The target is a DNA-binding PadR family transcriptional regulator from the Terrabacteria group, possibly one domain of it.

Target sequence: MSRELPKNDLPTLILAVLADGPRHGYAIARSIEARSEGMLTAREGTLYPALRQLESDTFIESLWEHPVSGPARKVYRLTETGRAECAQRVAAWQKYAAAFGAIVGGKTNEQPA

Starting binder sequence: MNLTPEERRRLAAYERILAELTEAVRASGDPEERRMLKFQMMQTIEEIKEGVDVDEEYLERLRREVRAL

The two are predicted to dock like this:
């Protein structure tokens, strides 16, 4: 079952995808879906605002590609500031996930009274 | 719509991009390529929303047309 991402989670996933190289918007959305094995989706209406905010904050930049055949498209890439921000956000999320996992992933072999 | 001359030029440019994308979708027999092109059409519509003072009914008509392709 796939779920639309909450807006506050999506920017970190975008940065993580772009850490592997420049991509246009559809490729970003497909990478999120593929890496989450279909659990997460990023639709156009949530992806574009997140990309715009990341670009406004100078964490990513975009360039129109004009191929010889076919329509123009926007390709996104991390800036140097964006690489640092990506690392920081990923580390913060990993710390949160470890704390969360310690609470919910503890042993459950006690029987309730 | 009472667009400035700059807004009219910007809208016309976006409409040309959408027309090219529409032709590309119609010419493609590859389902993945069609999905990619339609995704870009939706992004172009969002750029119209951000860059041209058009009403929401115009935007939603464009979105419905993309979904119908």
């Amino acid at each position: 079952m796939s779920r639309e991402l909450p807006k506050n989670d999506l920017p970190t996933l975008i940065l993580a995808v772009l850490a592997d190289g420049p991509r246009h918007g559809y490729a970003i959305a497909r990478s999120i879906e593929a890496r989450s094995e279909g659990m997460l989706t990023a639709r156009e209406g949530t992806l574009y605002p997140a990309l715009r905010q990341l670009e406004s904050d100078t964490f990513i930049e975009s360039l129109w590609e004009h191929p010889v055949s076919g329509p123009a498209r926007k390709v996104y890439r991390l800036t140097e500031t964006g690489r640092a921000e990506c690392a920081q956000r990923v580390a913060a999320w990993q710390k949160y996930a470890a704390a969360f996992g310690a609470i919910v992933g503890g042993k459950t072999n006690e029987q309730p009274a | 719509m009472n667009l400035t001359p700059e807004e009219r030029r910007r809208l016309a440019a976006y409409e040309r991009i959408l027309a090219e994308l529409t032709e590309a979708v119609r010419a493609s027999g590859d389902p993945e390529e069609r999905r990619m092109l339609k995704f870009q059409m939706m992004q172009t519509i969002e750029e119209i929303k951000e860059g041209v003072d058009v009403d929401e009914e115009y935007l939603e008509r464009l979105r419905r047309e993309v979904r119908a392709l």

All structures and effects described here are unverified predictions from a structural model, not measurements.

Problem: Glu47, in the binder's second helix, lies against the target's Tyr48 and forms a salt bridge with its Lys74. Does mutating Glu47 to Ile enhance predicted affinity over the starting design?

Solution: No, it is comparable. Ile keeps the contact with Tyr48 and gives up the salt bridge, which seems dispensable at this stage. The starting design remains the current lead.

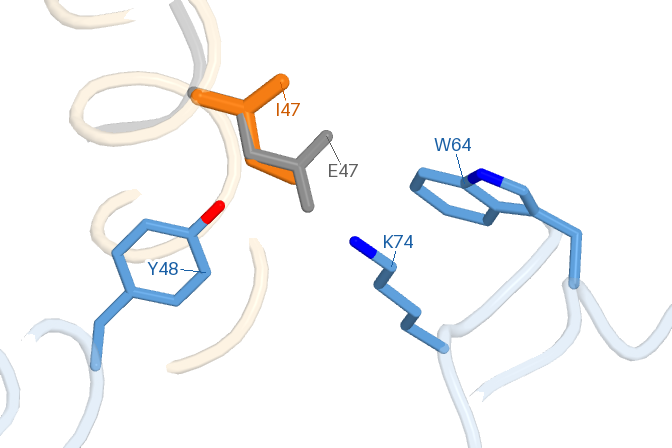
Glu47 to Ile beside the target's Tyr48, Trp64 and Lys74, with the old side chain gray, the new one orange and target residues blue. Here and below, any dashes link polar atoms that lie close in one sampled model; the text follows the consensus of the predictions, so the two can differ.

Problem: The binder's Glu32, also in the second helix, hydrogen-bonds to the target's Tyr26 and pairs with its Arg30. Is it true that Glu32 to Phe, together with Glu47 to Met, would leave predicted binding unaffected?

Solution: No, it would drop, and the model cannot place the binder reliably. Two salt bridges are removed at once. Since position 47 has just tolerated a hydrophobic residue, Phe32 is the likelier cause, but neither mutation is isolated. Both are discarded.

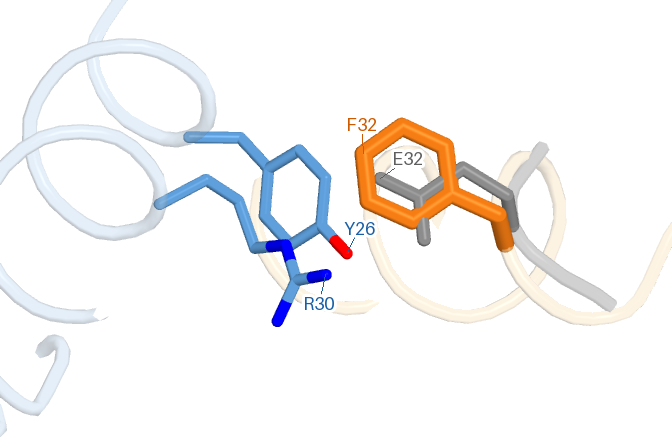
Glu32 to Phe, overlaid on the earlier design's pose, near the target's Tyr26 and Arg30.

Problem: Farther along that helix, the binder's Glu50 forms a salt bridge with the target's Arg52. Does Glu50 to Leu tend to improve or spoil predicted binding?

Solution: It seems to do neither. Leu still rests against Arg52 without the charge pairing, which suggests that this salt bridge adds little. Glu50 stays.

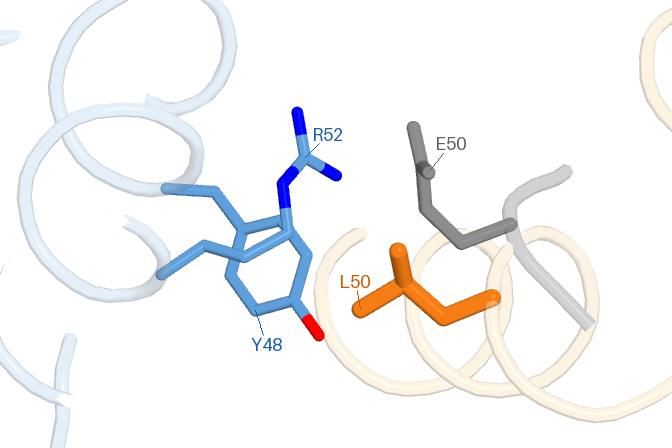
Glu50 to Leu with the target's Tyr48 and Arg52.

Problem: The binder's Glu46, in the second helix, touches only the target's Tyr48. Should I prioritize Glu46 to Tyr when choosing which binders to make?

Solution: Yes, predicted binding rises. Tyr reaches the target's Pro49 and Arg52 as well as Tyr48, and its broad ring probably covers this helical surface better than a carboxylate can. This design becomes the current lead.

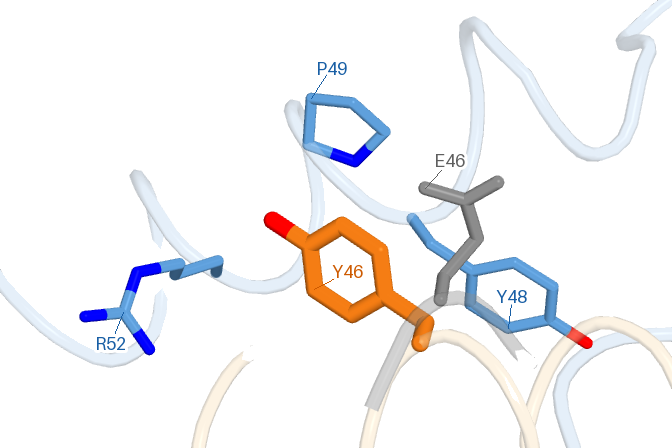
Glu46 to Tyr with the target's Tyr48, Pro49 and Arg52.

Problem: In the binder's first helix, Ile17 and Glu20 meet a target loop at Ala72 and Pro71, respectively. Is a design with Ile17 to Glu and Glu20 to Phe predicted to bind better than, worse than or the same as the current lead?

Solution: Worse. Phe20 still meets Pro71, but Glu17 leaves Ala72 and only grazes the target's Trp64. The binder's Tyr46 also loses the target's Arg52, and its Glu47 no longer lies against Lys74. A charge in place of a hydrophobic contact may be the problem, though the mutations cannot be judged separately. Neither is kept.

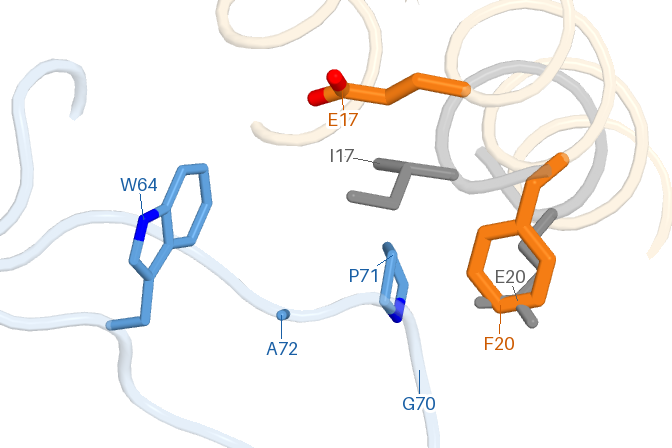
Ile17 to Glu and Glu20 to Phe near the target's Trp64, Gly70, Pro71 and Ala72.

Problem: The binder's Tyr14, in the first helix, leans on Trp64 in a target strand. Does Tyr14 to Leu enhance predicted affinity over the current lead?

Solution: Yes, it is enhanced, and Leu14 is carried forward. Leu touches the same Trp64, so the contacts alone do not explain the gain. A smaller, wholly nonpolar side chain may simply fit the indole ring more easily.

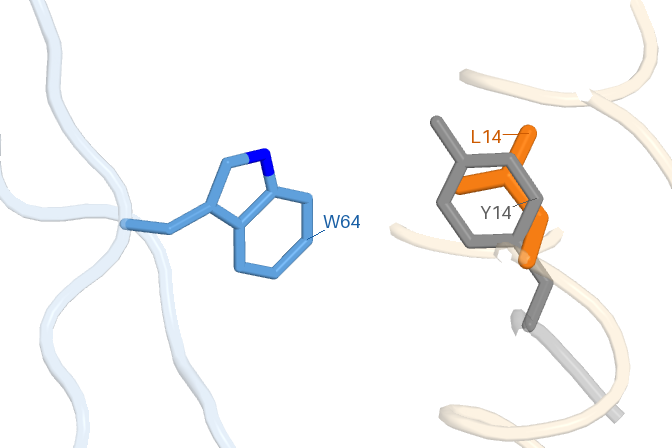
Tyr14 to Leu against the target's Trp64.

Problem: Midway along the binder's second helix, Gln43 contacts the target's Tyr48 and Lys74 and hydrogen-bonds to its Tyr76. Is it true that Gln43 to Leu would leave predicted binding unaffected?

Solution: No, it would rise sharply. Leu gives up the hydrogen bond and settles against the target's Gly25, Glu44 and Tyr48. Its neighbors adjust: the binder's Phe39 exchanges the target's Tyr48 for Arg43, while Tyr46 moves from Pro49 and Arg52 to Glu44 and Gly45. This site probably favors snug nonpolar filling over a polar amide. The design becomes the current lead.

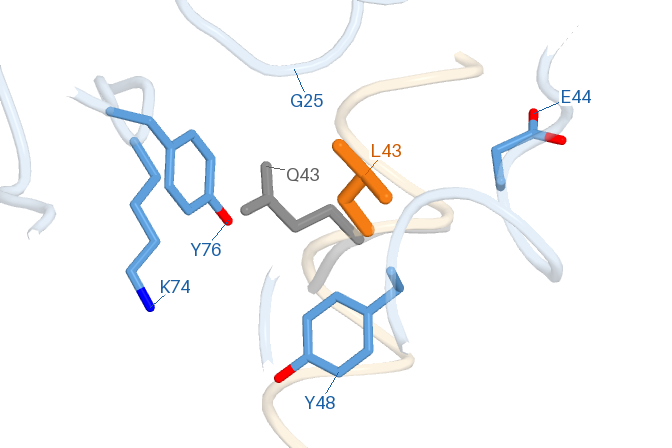
Gln43 to Leu among the target's Gly25, Glu44, Tyr48, Lys74 and Tyr76.

Problem: One turn earlier, the binder's Phe39 nestles among the target's Gly25, Tyr26, Ala29, Arg43, Glu44 and Leu47. Does Phe39 to Met tend to improve or spoil predicted binding?

Solution: It spoils it badly. Met keeps only Tyr26, Ala29 and Glu44, and a regained salt bridge from the binder's Glu50 to the target's Arg52 does not compensate. A slim, flexible chain apparently cannot fill this pocket as a ring does. Phe39 stays.

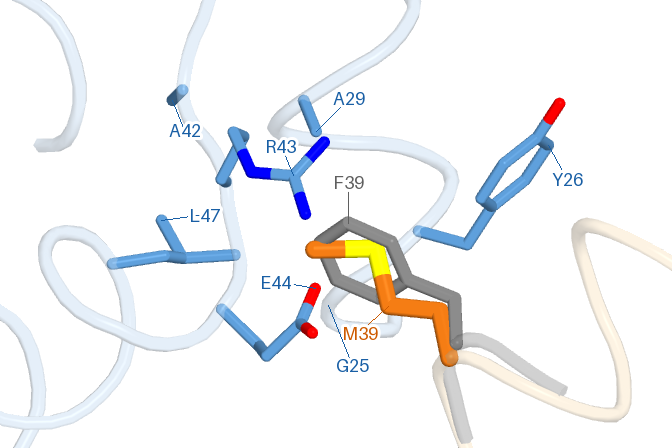
Phe39 to Met among the target's Gly25, Tyr26, Ala29, Ala42, Arg43, Glu44 and Leu47.

Problem: In the current lead, the binder's Glu50 rests on the target's Tyr48. Should I prioritize Glu50 to Gln?

Solution: There is no particular reason to, as predicted binding is about the same. Gln keeps Tyr48 and adds a hydrogen bond to the target's Arg52. As with Leu earlier, the chemistry at this position seems to matter little. The lead is unchanged.

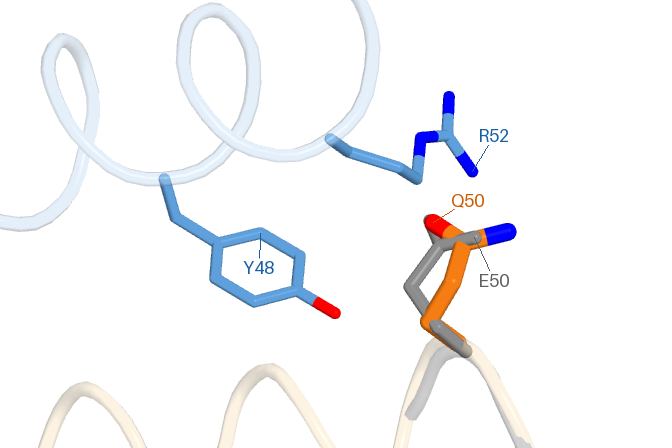
Glu50 to Gln with the target's Tyr48 and Arg52.

Problem: The binder's Phe39 occupies the pocket between the target's Tyr26 and Leu47. Is Phe39 to Tyr predicted to be better than, worse than or the same as the current lead?

Solution: About the same. Tyr loses the target's Gly25 but keeps the other pocket contacts and hydrogen-bonds to the backbone of its Ala42. The ring seems to do the main work, with little net gain from the hydroxyl. The lead keeps Phe39.

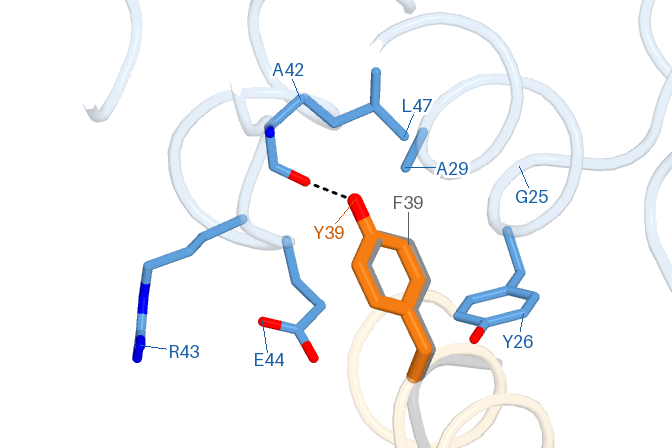
Phe39 to Tyr among the target's Gly25, Tyr26, Ala29, Ala42, Arg43, Glu44 and Leu47.

Problem: At the same site, where the binder's ring spans the target's Tyr26, Ala29 and Leu47, does Phe39 to Gly enhance predicted affinity?

Solution: No, it is greatly diminished, and no trustworthy complex emerges. Gly offers nothing to fill the pocket and may also loosen the binder's helix. The mutation is dropped.

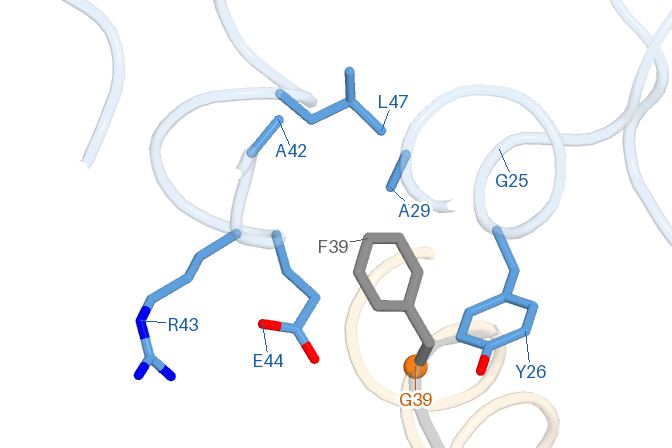
Phe39 to Gly, overlaid on the earlier design's pose, among the target's Gly25, Tyr26, Ala29, Ala42, Arg43, Glu44 and Leu47.

Problem: The binder's Leu21, in the first helix, touches the target's Pro71, while Phe39 sits in its pocket. Is it true that Leu21 to Tyr with Phe39 to Tyr would leave predicted binding unaffected?

Solution: No, it would rise. Tyr21 keeps Pro71 and hydrogen-bonds to the backbone of the target's Ala72, and Tyr39 again bonds to the Ala42 backbone. The binder's Gln40 gains hydrogen bonds to the target's His24 and Tyr26 backbone, as Met36 lets go of His24. Since Tyr39 alone made little difference, the gain probably comes from Tyr21 or from the pairing. Both enter the current lead.

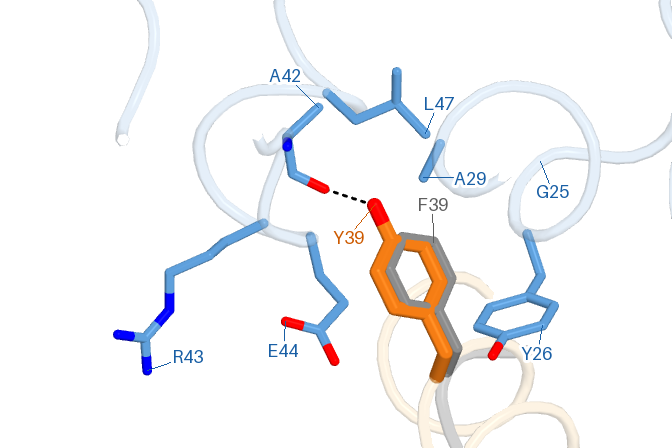
Phe39 to Tyr with the target's Gly25, Tyr26, Ala29, Ala42, Arg43, Glu44 and Leu47.

Problem: The binder's Glu47 now hydrogen-bonds to the target's Tyr48, touches its Trp64 and forms a salt bridge with its Lys74. Does Glu47 to Lys tend to improve or spoil predicted binding?

Solution: It spoils it severely, leaving the binder's placement uncertain. Reversing the charge would put one lysine beside another, plausibly turning attraction into repulsion. Glu47 stays.

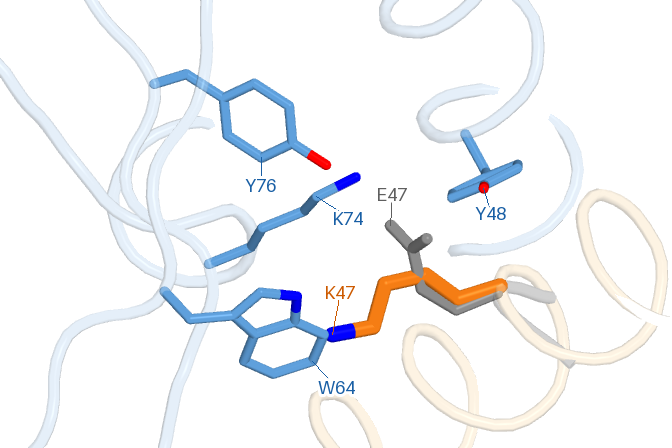
Glu47 to Lys, overlaid on the earlier design's pose, near the target's Tyr48, Trp64, Lys74 and Tyr76.

Problem: The binder's Met36, in the second helix, lies on the target's Tyr26, and Tyr39 fills the adjoining pocket. Should I prioritize Met36 to Lys with Tyr39 to Asn?

Solution: No, predicted binding falls steeply, and the model finds no dependable arrangement. Losing the ring at 39 fits the earlier results with Met and Gly, but a positive charge near the target's Arg30 could also contribute. Neither mutation is kept.

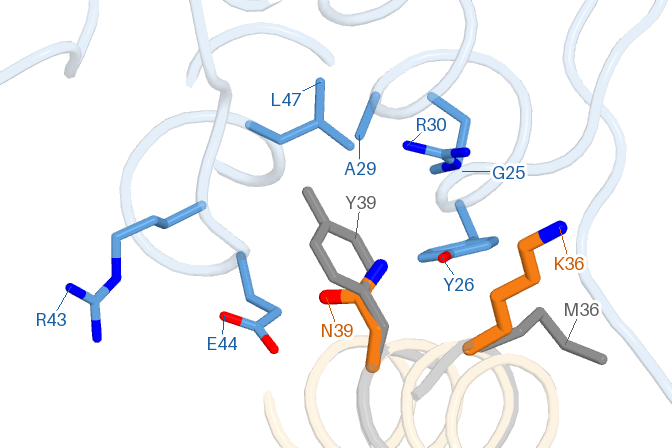
Met36 to Lys and Tyr39 to Asn, overlaid on the earlier design's pose, near the target's Gly25, Tyr26, Ala29, Arg30, Arg43, Glu44 and Leu47.

Problem: The binder's Glu20 touches the target's Pro71, and its Glu32 bonds to the target's Tyr26 and Arg30. Is Glu20 to Asp with Glu32 to Gly predicted to be better than, worse than or the same as the current lead?

Solution: About the same. Asp20 still reaches Pro71, while Gly32 loses both polar bonds and merely brushes Tyr26. Those bonds appear dispensable, so if Phe32 caused trouble earlier, its bulk is a likelier reason than the missing charge. The lead is unchanged.

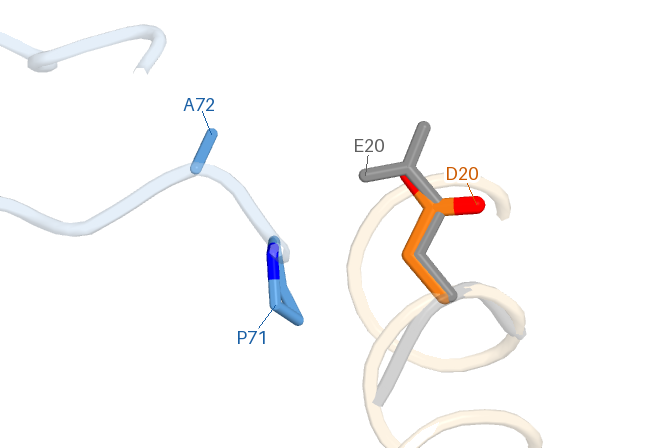
Glu20 to Asp beside the target's Pro71 and Ala72.

Problem: The binder's Glu20 has the target's Pro71 as its only partner. Does Glu20 to Asn enhance predicted affinity?

Solution: No, it is comparable. Asn makes the same contact, suggesting that neither the charge nor the length of Glu is needed here. Glu20 stays.

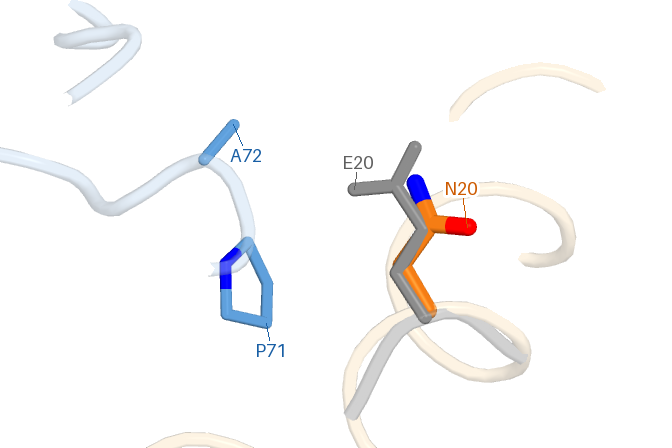
Glu20 to Asn beside the target's Pro71 and Ala72.

Problem: The binder's Glu32 engages the target's Tyr26 and Arg30, and its Glu47 engages Tyr48, Trp64 and Lys74. Is it true that Glu32 to Phe with Glu47 to Ile would leave predicted binding unaffected?

Solution: No, it would drop sharply, with no reliable docking. Phe32 now features in two weakened designs and may crowd the target. However, Ile47 was tolerated only in the starting design, where Glu47 did less, so it may share the blame. Both are discarded.

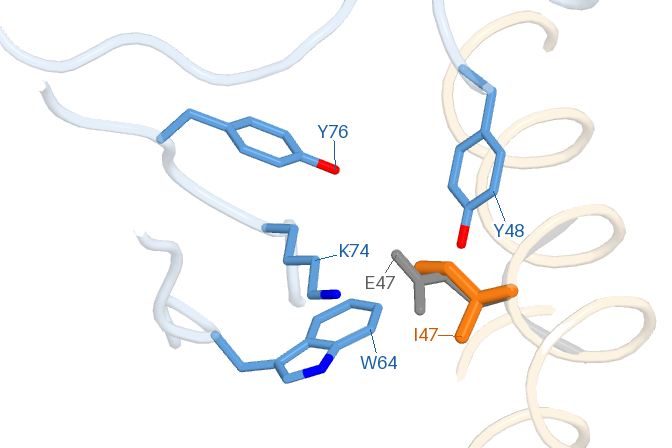
Glu47 to Ile, overlaid on the earlier design's pose, near the target's Tyr48, Trp64, Lys74 and Tyr76.

Problem: The binder's Tyr46 covers the target's Glu44, Gly45 and Tyr48. Does Tyr46 to Val tend to improve or spoil predicted binding?

Solution: It spoils it badly, although Val touches the same residues. Elsewhere, the binder's Leu14, Ile17 and Tyr39 lose the target's Trp64, Ala72 and Arg43, respectively, while its Leu37 gains Pro71 and its Leu43 gains Leu47. Val covers less surface and is less suited to a helix, which may let the binder shift. Tyr46 stays.

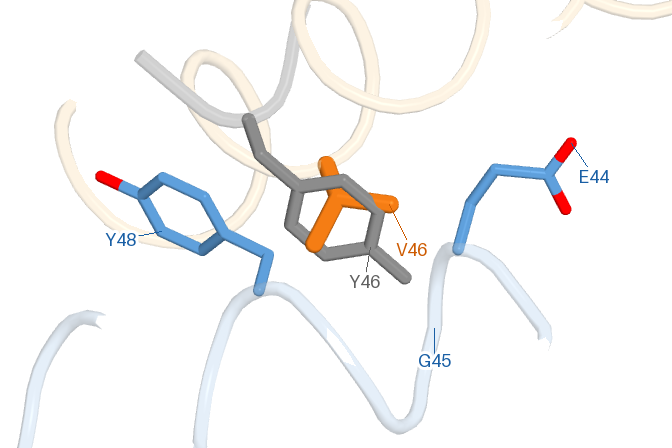
Tyr46 to Val with the target's Glu44, Gly45 and Tyr48.

The best design overall carries Tyr14 to Leu, Leu21 to Tyr, Phe39 to Tyr, Gln43 to Leu and Glu46 to Tyr. It is predicted to bind far better than the starting design, with a confidently modelled interface.

Final binder sequence: MNLTPEERRRLAALERILAEYTEAVRASGDPEERRMLKYQMMLTIYEIKEGVDVDEEYLERLRREVRAL

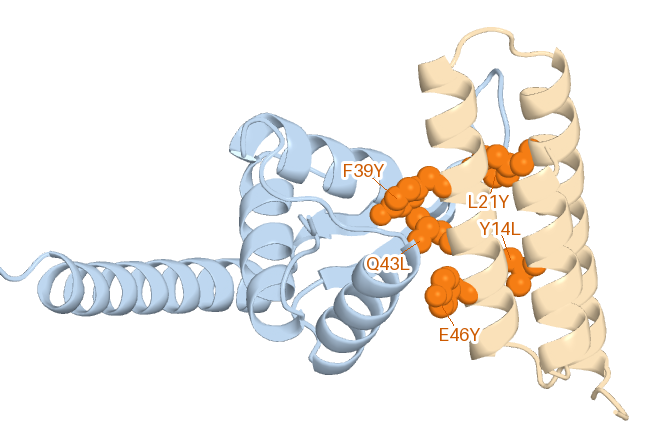
The final complex, with the target pale blue, the binder pale orange and side chains that differ from the start as orange spheres.

For this target, the predictions favor a nonpolar and aromatic stripe along the binder's second helix: Phe or Tyr at 39 in the pocket by the target's Tyr26 and Leu47, Leu at 43 against its Gly25 and Tyr48, and Tyr at 46 over its Gly45. Glu at 47 complements the target's Lys74. On the binder's first helix, they favor Leu at 14 against the target's Trp64, probably a hydrophobic residue at 17, and Tyr at 21, alongside Tyr39, to reach the target's Pro71 and Ala72.

Binder position 50 appears permissive, 20 accepts smaller polar residues, and 32 can apparently do without its salt bridge. The predictions argue against losing the ring at 39, shrinking 46 to Val or putting a positive charge at 47. Less certainly, since these were tried only in pairs, they also disfavor Phe at 32 and Glu at 17.